Designing a minibinder against a DUF6799 domain-containing protein from Verrucomicrobiaceae

Target sequence: MKTPISKTGQLLIAILAASMSLAVAKDGVAMKDGKVVTVKDGNKTELTDEATLKDGTKVMKDGRVVSPDGTKWSLKNGEMIDWDGKFSVHFVMDGVVRKDGKIWLIKAGEKSEVSGETTLTDGTKVQADGNVVSKENKKWEMDDGDAILSDGRPVVEGSIVGWGEKPLLTDDCSGTLLKSDKSFPNGNKVQPDGTILFSDGNKGKIKDLDVIQEGGTYLPAIK

Starting minibinder sequence: MLEYTEEEMAELRRIYAAKNVGEMKEYIRQLRAERGLDGEDFESVVEFDTWQAWRRLSKEARRAR

Backbone model:
């Protein structure tokens, strides 16, 4: 008597299909190189007419946005709104990122693959294989999703980076707006409005490209 | 970066679970002193090792979810 193979094969296919769903790119509207594009199933098309997202958000071809509550604002380079109205920022700030096993140099918003070694403004050296030597000669290796800003400050998962005066919670070379207070293991706290509550009782305000490390160390931007 | 023994890693994981980065820094300082690794830049290296250890354990915790 033969046992049906189709039941086992169907279970295997279902497990594989569930695994592959994690690779599906999100649809939405993004600002890329000064143009608003729609992203649908990985295809990018320049926006020519007003788009209305599922939550009622309206996006114009010049980057103006009208939120469902009537709030008006403009998309900046690197910013995206997915189909459900969720805001995010893909990293376009100067520095390096590791993505898809490669090191990418970002300079004035333009990405180029690093084939050997690049040296950041502060003297940090980054190899194409992801090995890093800091200006203080500390050695470490970037993982996929890590970034190093041009002044040598690392941005890894769980860091906060300032996007203007707004705190982004970072992951995978991207960030989303902080939605609730975040307490750090050194006693510092960051609020969604950009307030930094230091463990010693002092207050600060996050500035553009400030970094708060996952452990809570505040690394203000260096000019 | 320090190579940690199994017993040292167990202690680092207990400290990480308590979410006390200051305690981790103290523990790593003690390990480096015990191993005679207390030359120039001692405090700078302790800070870097603490950052590295916290990052490693944070990744470990995320992968366990």
């Amino acid at each position: 008597m033969k046992t049906p193979i189709s039941k086992t094969g169907q279970l295997l296919i279902a497990i594989l299909a569930a695994s592959m769903s994690l690779a599906v790119a999100k649809d939405g509207v993004a600002m890329k190189d000064g143009k608003v594009v729609t992203v649908k199933d990985g295809n990018k098309t320049e926006l020519t007419d007003e788009a209305t997202l599922k939550d009622g958000t309206k996006v114009m071809k010049d980057g103006r946005v009208v939120s469902p509550d009537g709030t008006k604002w403009s998309l900046k380079n690197g910013e995206m709104i997915d189909w459900d109205g969720k805001f995010s920022v893909h990293f376009v700030m100067d520095g390096v990122v590791r993505k898809d096993g490669k090191i990418w140099l970002i300079k004035a918003g333009e990405k180029s693959e690093v084939s050997g070694e690049t040296t950041l403004t502060d003297g940090t050296k980054v190899q194409a294989d992801g090995n890093v030597v800091s200006k203080e000669n500390k050695k470490w290796e970037m993982d996929d999703g890590d970034a190093i800003l041009s002044d040598g400050r690392p941005v890894v998962e769980g860091s906060i980076v300032g996007w203007g005066e707004k705190p982004l919670l970072t992951d995978d070379c991207s960030g989303t707006l902080l939605k609730s207070d975040k307490s750090f293991p050194n006693g510092n706290k960051v609020q969604p409005d950009g307030t930094i509550l230091f463990s010693d009782g002092n207050k600060g305000k996050i500035k553009d490209l400030d970094v708060i490390q996952e452990g809570g160390t505040y690394l203000p931007a260096i000019k | 970066m320090l190579e940690y023994t199994e017993e040292e890693m167990a202690e680092l994981r207990r400290i990480y679970a308590a979410k006390n980065v200051g305690e981790m820094k103290e523990y790593i300082r003690q390990l480096r002193a015990e191993r005679g690794l207390d030359g120039e830049d001692f405090e700078s290296v302790v800070e870097f090792d603490t950052w590295q250890a916290w990052r490693r354990l944070s990744k470990e915790a995320r992968r366990a979810r």

All structures here are models, and any gain, loss or preservation of binding was assessed by computation, not measured.

The first variant changed V to R at position 21, in the binder's second helix, and was a far poorer predicted binder than the starting design. Valine had rested against the target loop residues P185 and N186. Arginine kept those contacts, reached G215 and formed a backbone hydrogen bond with P185, but the binder shifted. Although its E47 gained a hydrogen bond to target T217, its W54 and S58 lost target E214, and its R55 lost target V156. Those wider losses may have outweighed the gains.

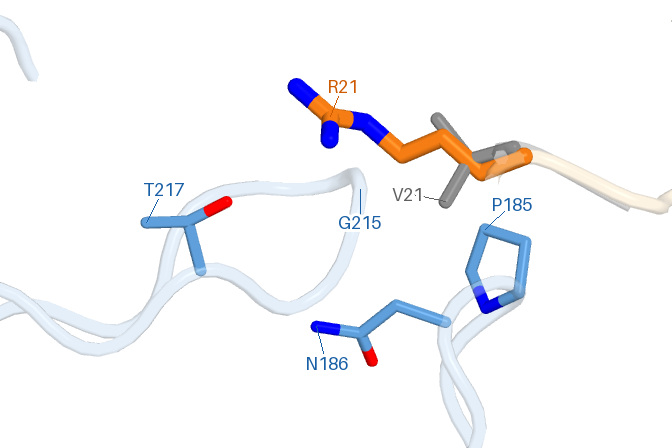
V to R at position 21 is shown near target P185, N186, G215 and T217, with the old side chain gray, the new one orange and target residues blue. Dashes in these pictures mark polar contacts in a single prediction; the text follows the consensus of the predictions, so the two can differ.

Changing F to E at position 48, in the third helix, also scored far below the starting design. Phenylalanine had lain across the target strand formed by K138, K139 and W140, whereas the glutamate variant could not be placed reliably. Despite the nearby positive charges, this site probably needed a ring against the tryptophan and the nonpolar stems of the lysines.

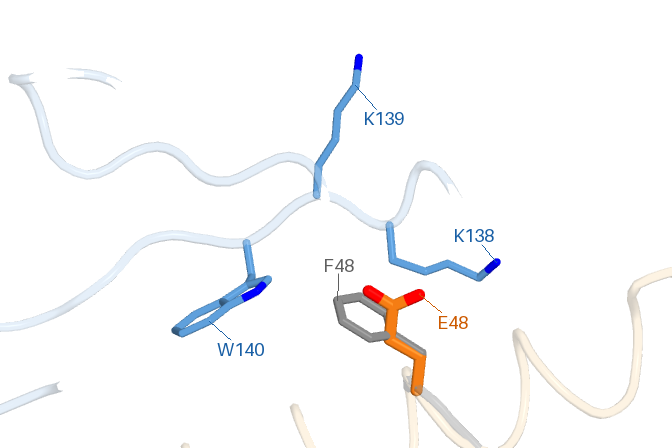
F to E at position 48 is overlaid on the earlier pose, beside target K138, K139 and W140.

With R to P at position 62, near the end of the third helix, predicted binding fell sharply. Arginine had lain against target E157 and formed a salt bridge with it, and the proline variant had no dependable docked structure. Proline both removes the charge and disrupts helical hydrogen bonding, so either effect could have been responsible.

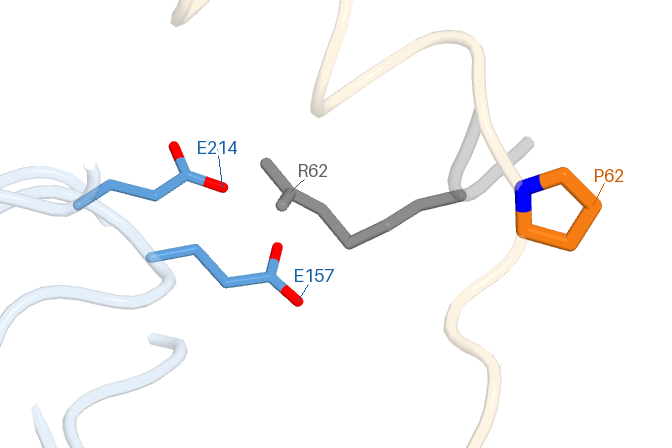
R to P at position 62 is overlaid on the earlier pose, with target E157 and E214.

Mutating R to E at position 55, also in the third helix, produced a much poorer predicted binder. Arginine had contacted target W140 and V156, donated a hydrogen bond to the backbone of E141, and formed salt bridges with D143 and D146. The variant's binding mode was uncertain. Glutamate likely faced repulsion from the aspartates that arginine had complemented.

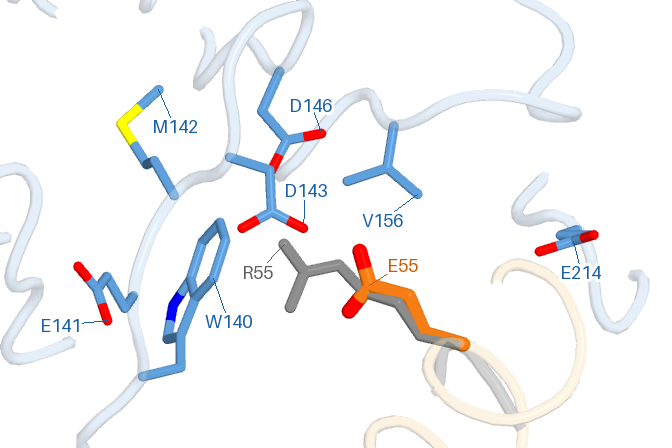
R to E at position 55 is overlaid on the earlier pose, among target residues including W140, E141, D143, D146 and V156.

The variant with V to W at position 45 scored above the starting design and became the working design. From its place in the third helix, valine had only grazed target K138, while tryptophan packed against it. The broad indole ring plausibly covered more of the lysine's hydrocarbon chain.

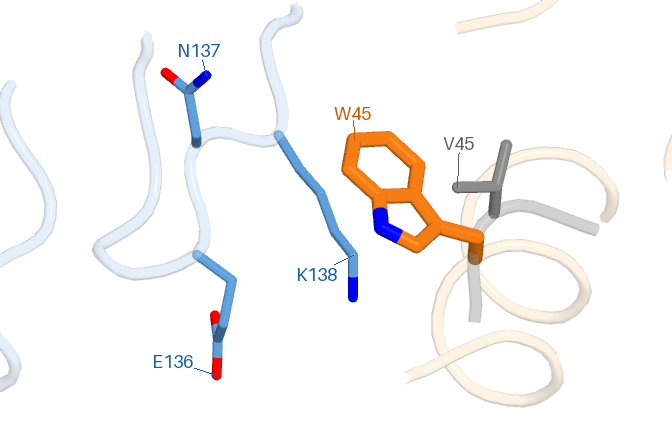
V to W at position 45 is shown beside target E136, N137 and K138.

F to R at position 48 left predicted binding far below that of the working design. The phenylalanine had been seated against target K138 and W140, and no trustworthy complex emerged with arginine. Since both charges had now fared badly here, loss of the nonpolar ring was a likelier cause than the sign of the charge.

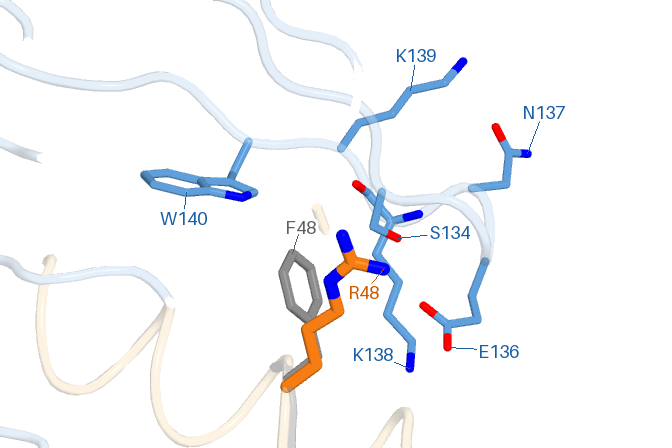
F to R at position 48 is overlaid on the earlier pose, near target residues including K138, K139 and W140.

Replacing W with G at position 51, a helical turn further along, gave a far poorer predicted binder. Tryptophan had packed against target W140 and P154, and without it the binder's placement was unresolved. Glycine probably left that nonpolar surface uncovered, and its flexibility may also have weakened the helix.

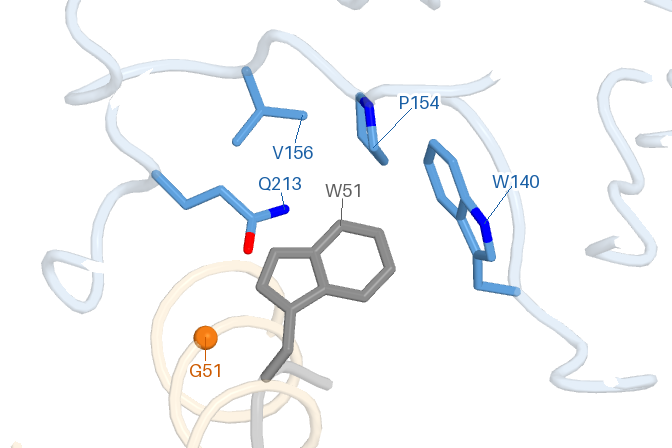
W to G at position 51 is shown with target W140, P154, V156 and Q213.

K to N at position 19, in the loop before the binder's second helix, made a better predicted binder and was carried forward alongside W45. Lysine had scarcely reached target P185, whereas asparagine settled against it. A compact, neutral side chain may have suited the proline surface better than a long, charged one.

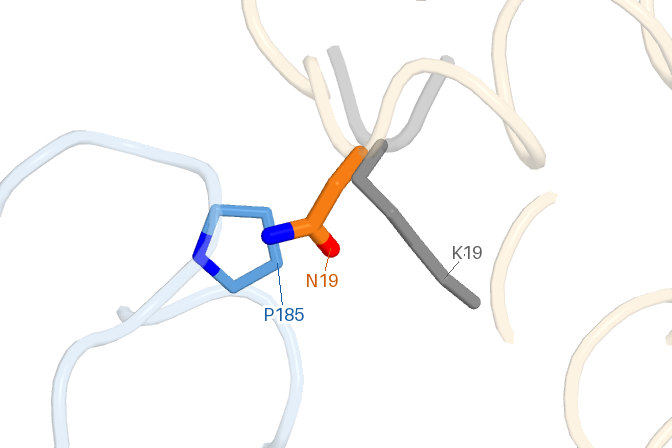
K to N at position 19 is shown next to target P185.

A variant with V to W at position 21 scored about level with the working design, so valine stayed. Like arginine earlier, tryptophan retained target P185 and N186, reached G215 and made a backbone hydrogen bond with P185. Elsewhere, binder R55 lost its contact with target V156, and binder R62 lost a salt bridge with target E214. Bulk alone therefore seemed unlikely to explain the arginine result. Charge may have mattered, though the two mutations were made in different backgrounds.

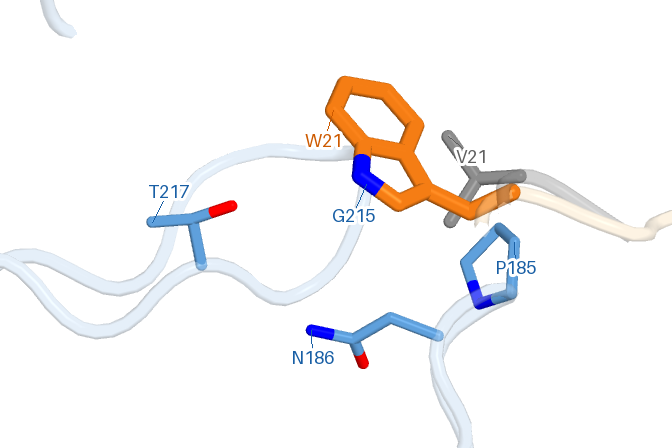
V to W at position 21 is shown near target P185, N186, G215 and T217.

Changing S to D at position 44, in the third helix, made little difference to predicted binding and was not retained. Serine had hydrogen-bonded to target K138, but aspartate hardly touched it despite their opposite charges. Binder W45 gained contact with target N137 and binder Q52 bonded to the backbone of target K139, while binder K59 stopped packing against target D143. These changes may have balanced out.

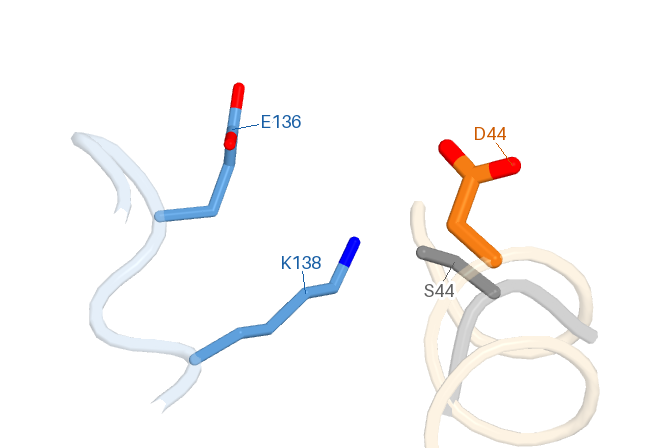
S to D at position 44 is shown with target E136 and K138.

With N to Y at position 19, the variant scored above the working design and replaced it. Asparagine had contacted only P185 in the target. Tyrosine spread across S183, F184 and P185 and hydrogen-bonded to the backbone of S183, although binder K59 lost its packing against target D143. A ring bearing a polar group appeared well suited to a patch offering both nonpolar surface and accessible backbone.

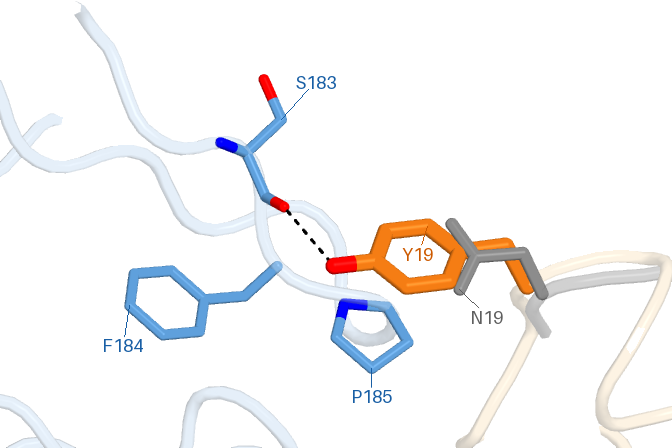
N to Y at position 19 is shown beside target S183, F184 and P185.

The mutation Y to S at position 19 yielded a poorer predicted binder, and tyrosine was kept. Serine only brushed target P185, giving up the packing along S183 and F184 and the hydrogen bond to S183. A hydroxyl on so short a side chain apparently could not substitute for tyrosine's reach and surface.

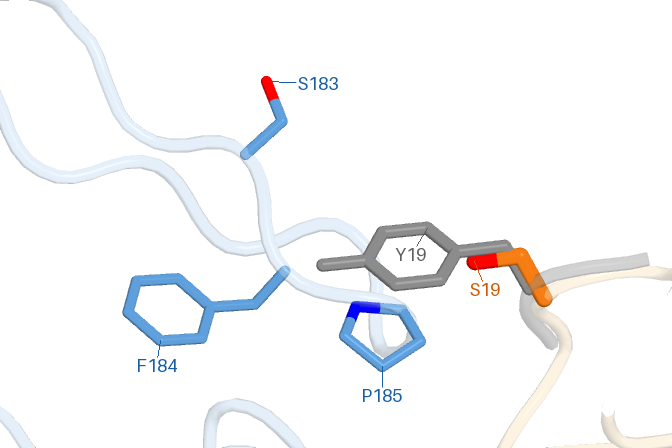
Y to S at position 19 is shown beside target S183, F184 and P185.

R to M at position 55 scored below the working design. Methionine preserved the packing on target W140 and V156 but lost the hydrogen bond to E141 and the salt bridges with D143 and D146. Binder K59 picked up a salt bridge with target D146, while binder W51 and R62 lost target V156 and E214, respectively. The setback was milder than the earlier one with glutamate, suggesting that arginine's nonpolar stem did part of the work and its charged tip added more.

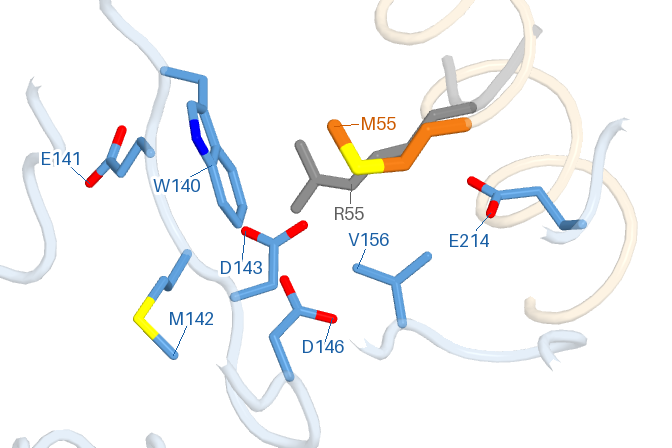
R to M at position 55 is shown among target residues including W140, E141, D143, D146 and V156.

Substituting Q to Y at position 52, in the third helix, gave a comparable predicted binder, and the working design was unchanged. Glutamine had been at the fringe of target K139 and W140. Tyrosine packed on W140, but binder W51 lost its contact with target V156, perhaps cancelling any benefit.

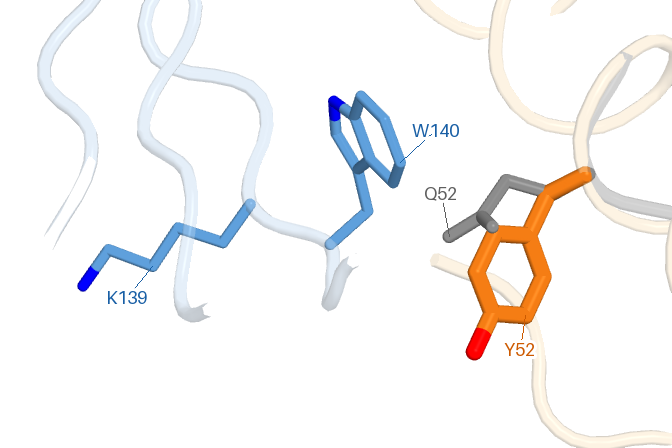
Q to Y at position 52 is shown with target K139 and W140.

Q to K at position 52 likewise scored on a par with the working design and was not adopted. Glutamine's light contact with target K139 and W140 became a light contact with K139 alone, and binder F48 gained packing on that same target lysine. Similar results for neutral, aromatic and positive side chains suggested a peripheral, tolerant position.

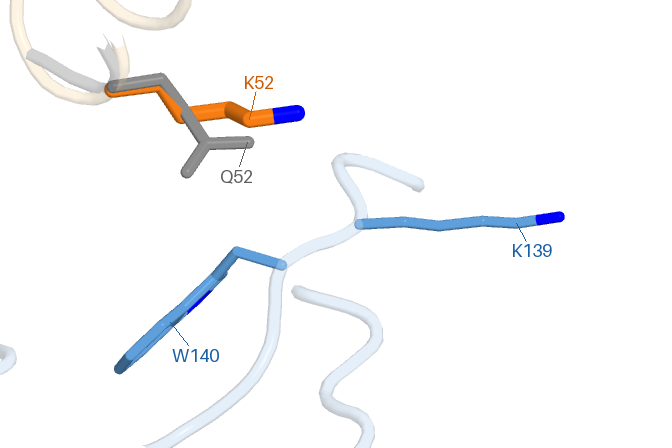
Q to K at position 52 is shown with target K139 and W140.

The variant carrying F to D at position 48 was a far poorer predicted binder. Aspartate still contacted target K138 but lost the contact phenylalanine had made with W140. Binder Y19 also lost its packing on target S183, while binder Q52 gained a hydrogen bond to the backbone of target K139. Together with the glutamate and arginine variants, this pointed to a need for nonpolar contact with W140.

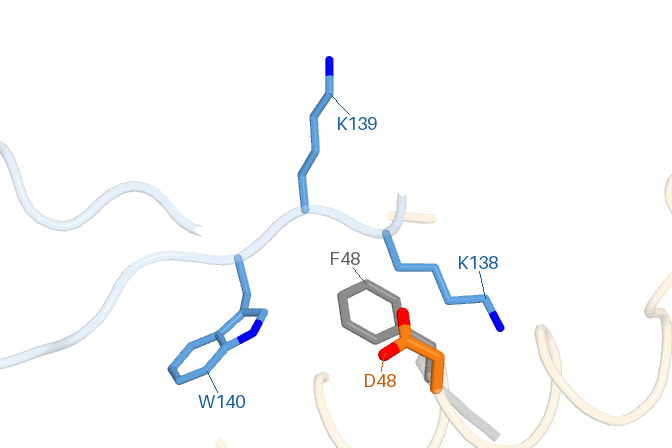
F to D at position 48 is shown beside target K138, K139 and W140.

The best design overall differed from the start by V to W at position 45 and K to Y at position 19, the latter reached by way of asparagine. It was a far better predicted binder than the starting design, and its interface was modelled with confidence.

Final sequence: MLEYTEEEMAELRRIYAAYNVGEMKEYIRQLRAERGLDGEDFESWVEFDTWQAWRRLSKEARRAR

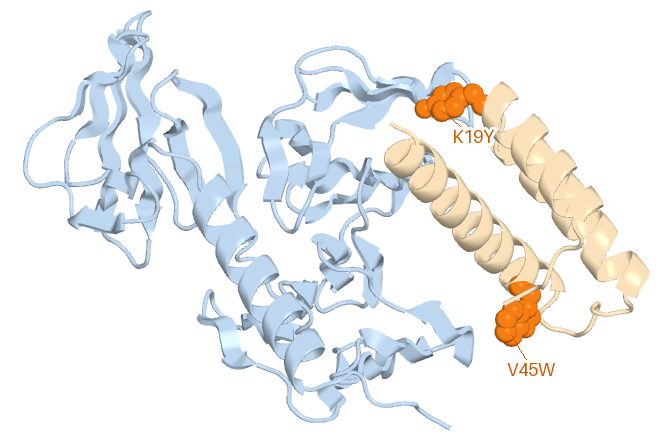
The whole final complex is shown with the target pale blue, the binder pale orange and the side chains that differ from the start as orange spheres.

For this target, the predictions favored an aromatic face on the binder's third helix, with F48 against target K138 and W140, W51 against W140, P154 and V156, and W45 covering K138. Next to that face they favored positive charge, with R55 engaging the target's D143, D146 and E141 backbone, and R62 pairing with E157 and E214. At position 19, they preferred tyrosine, which spanned target S183 to P185 and bonded to its backbone. Binder W54, S58 and K59 also contacted the target but were never varied, so their importance remained untested.

The predictions allowed some freedom at binder positions 44 and 52, and accepted either valine or tryptophan at 21. They disfavored charged residues at 48, glycine at 51, glutamate or methionine at 55, proline at 62, arginine at 21 and a side chain as short as serine at 19. Added contacts were favored where the existing aromatic packing and salt bridges stayed largely intact.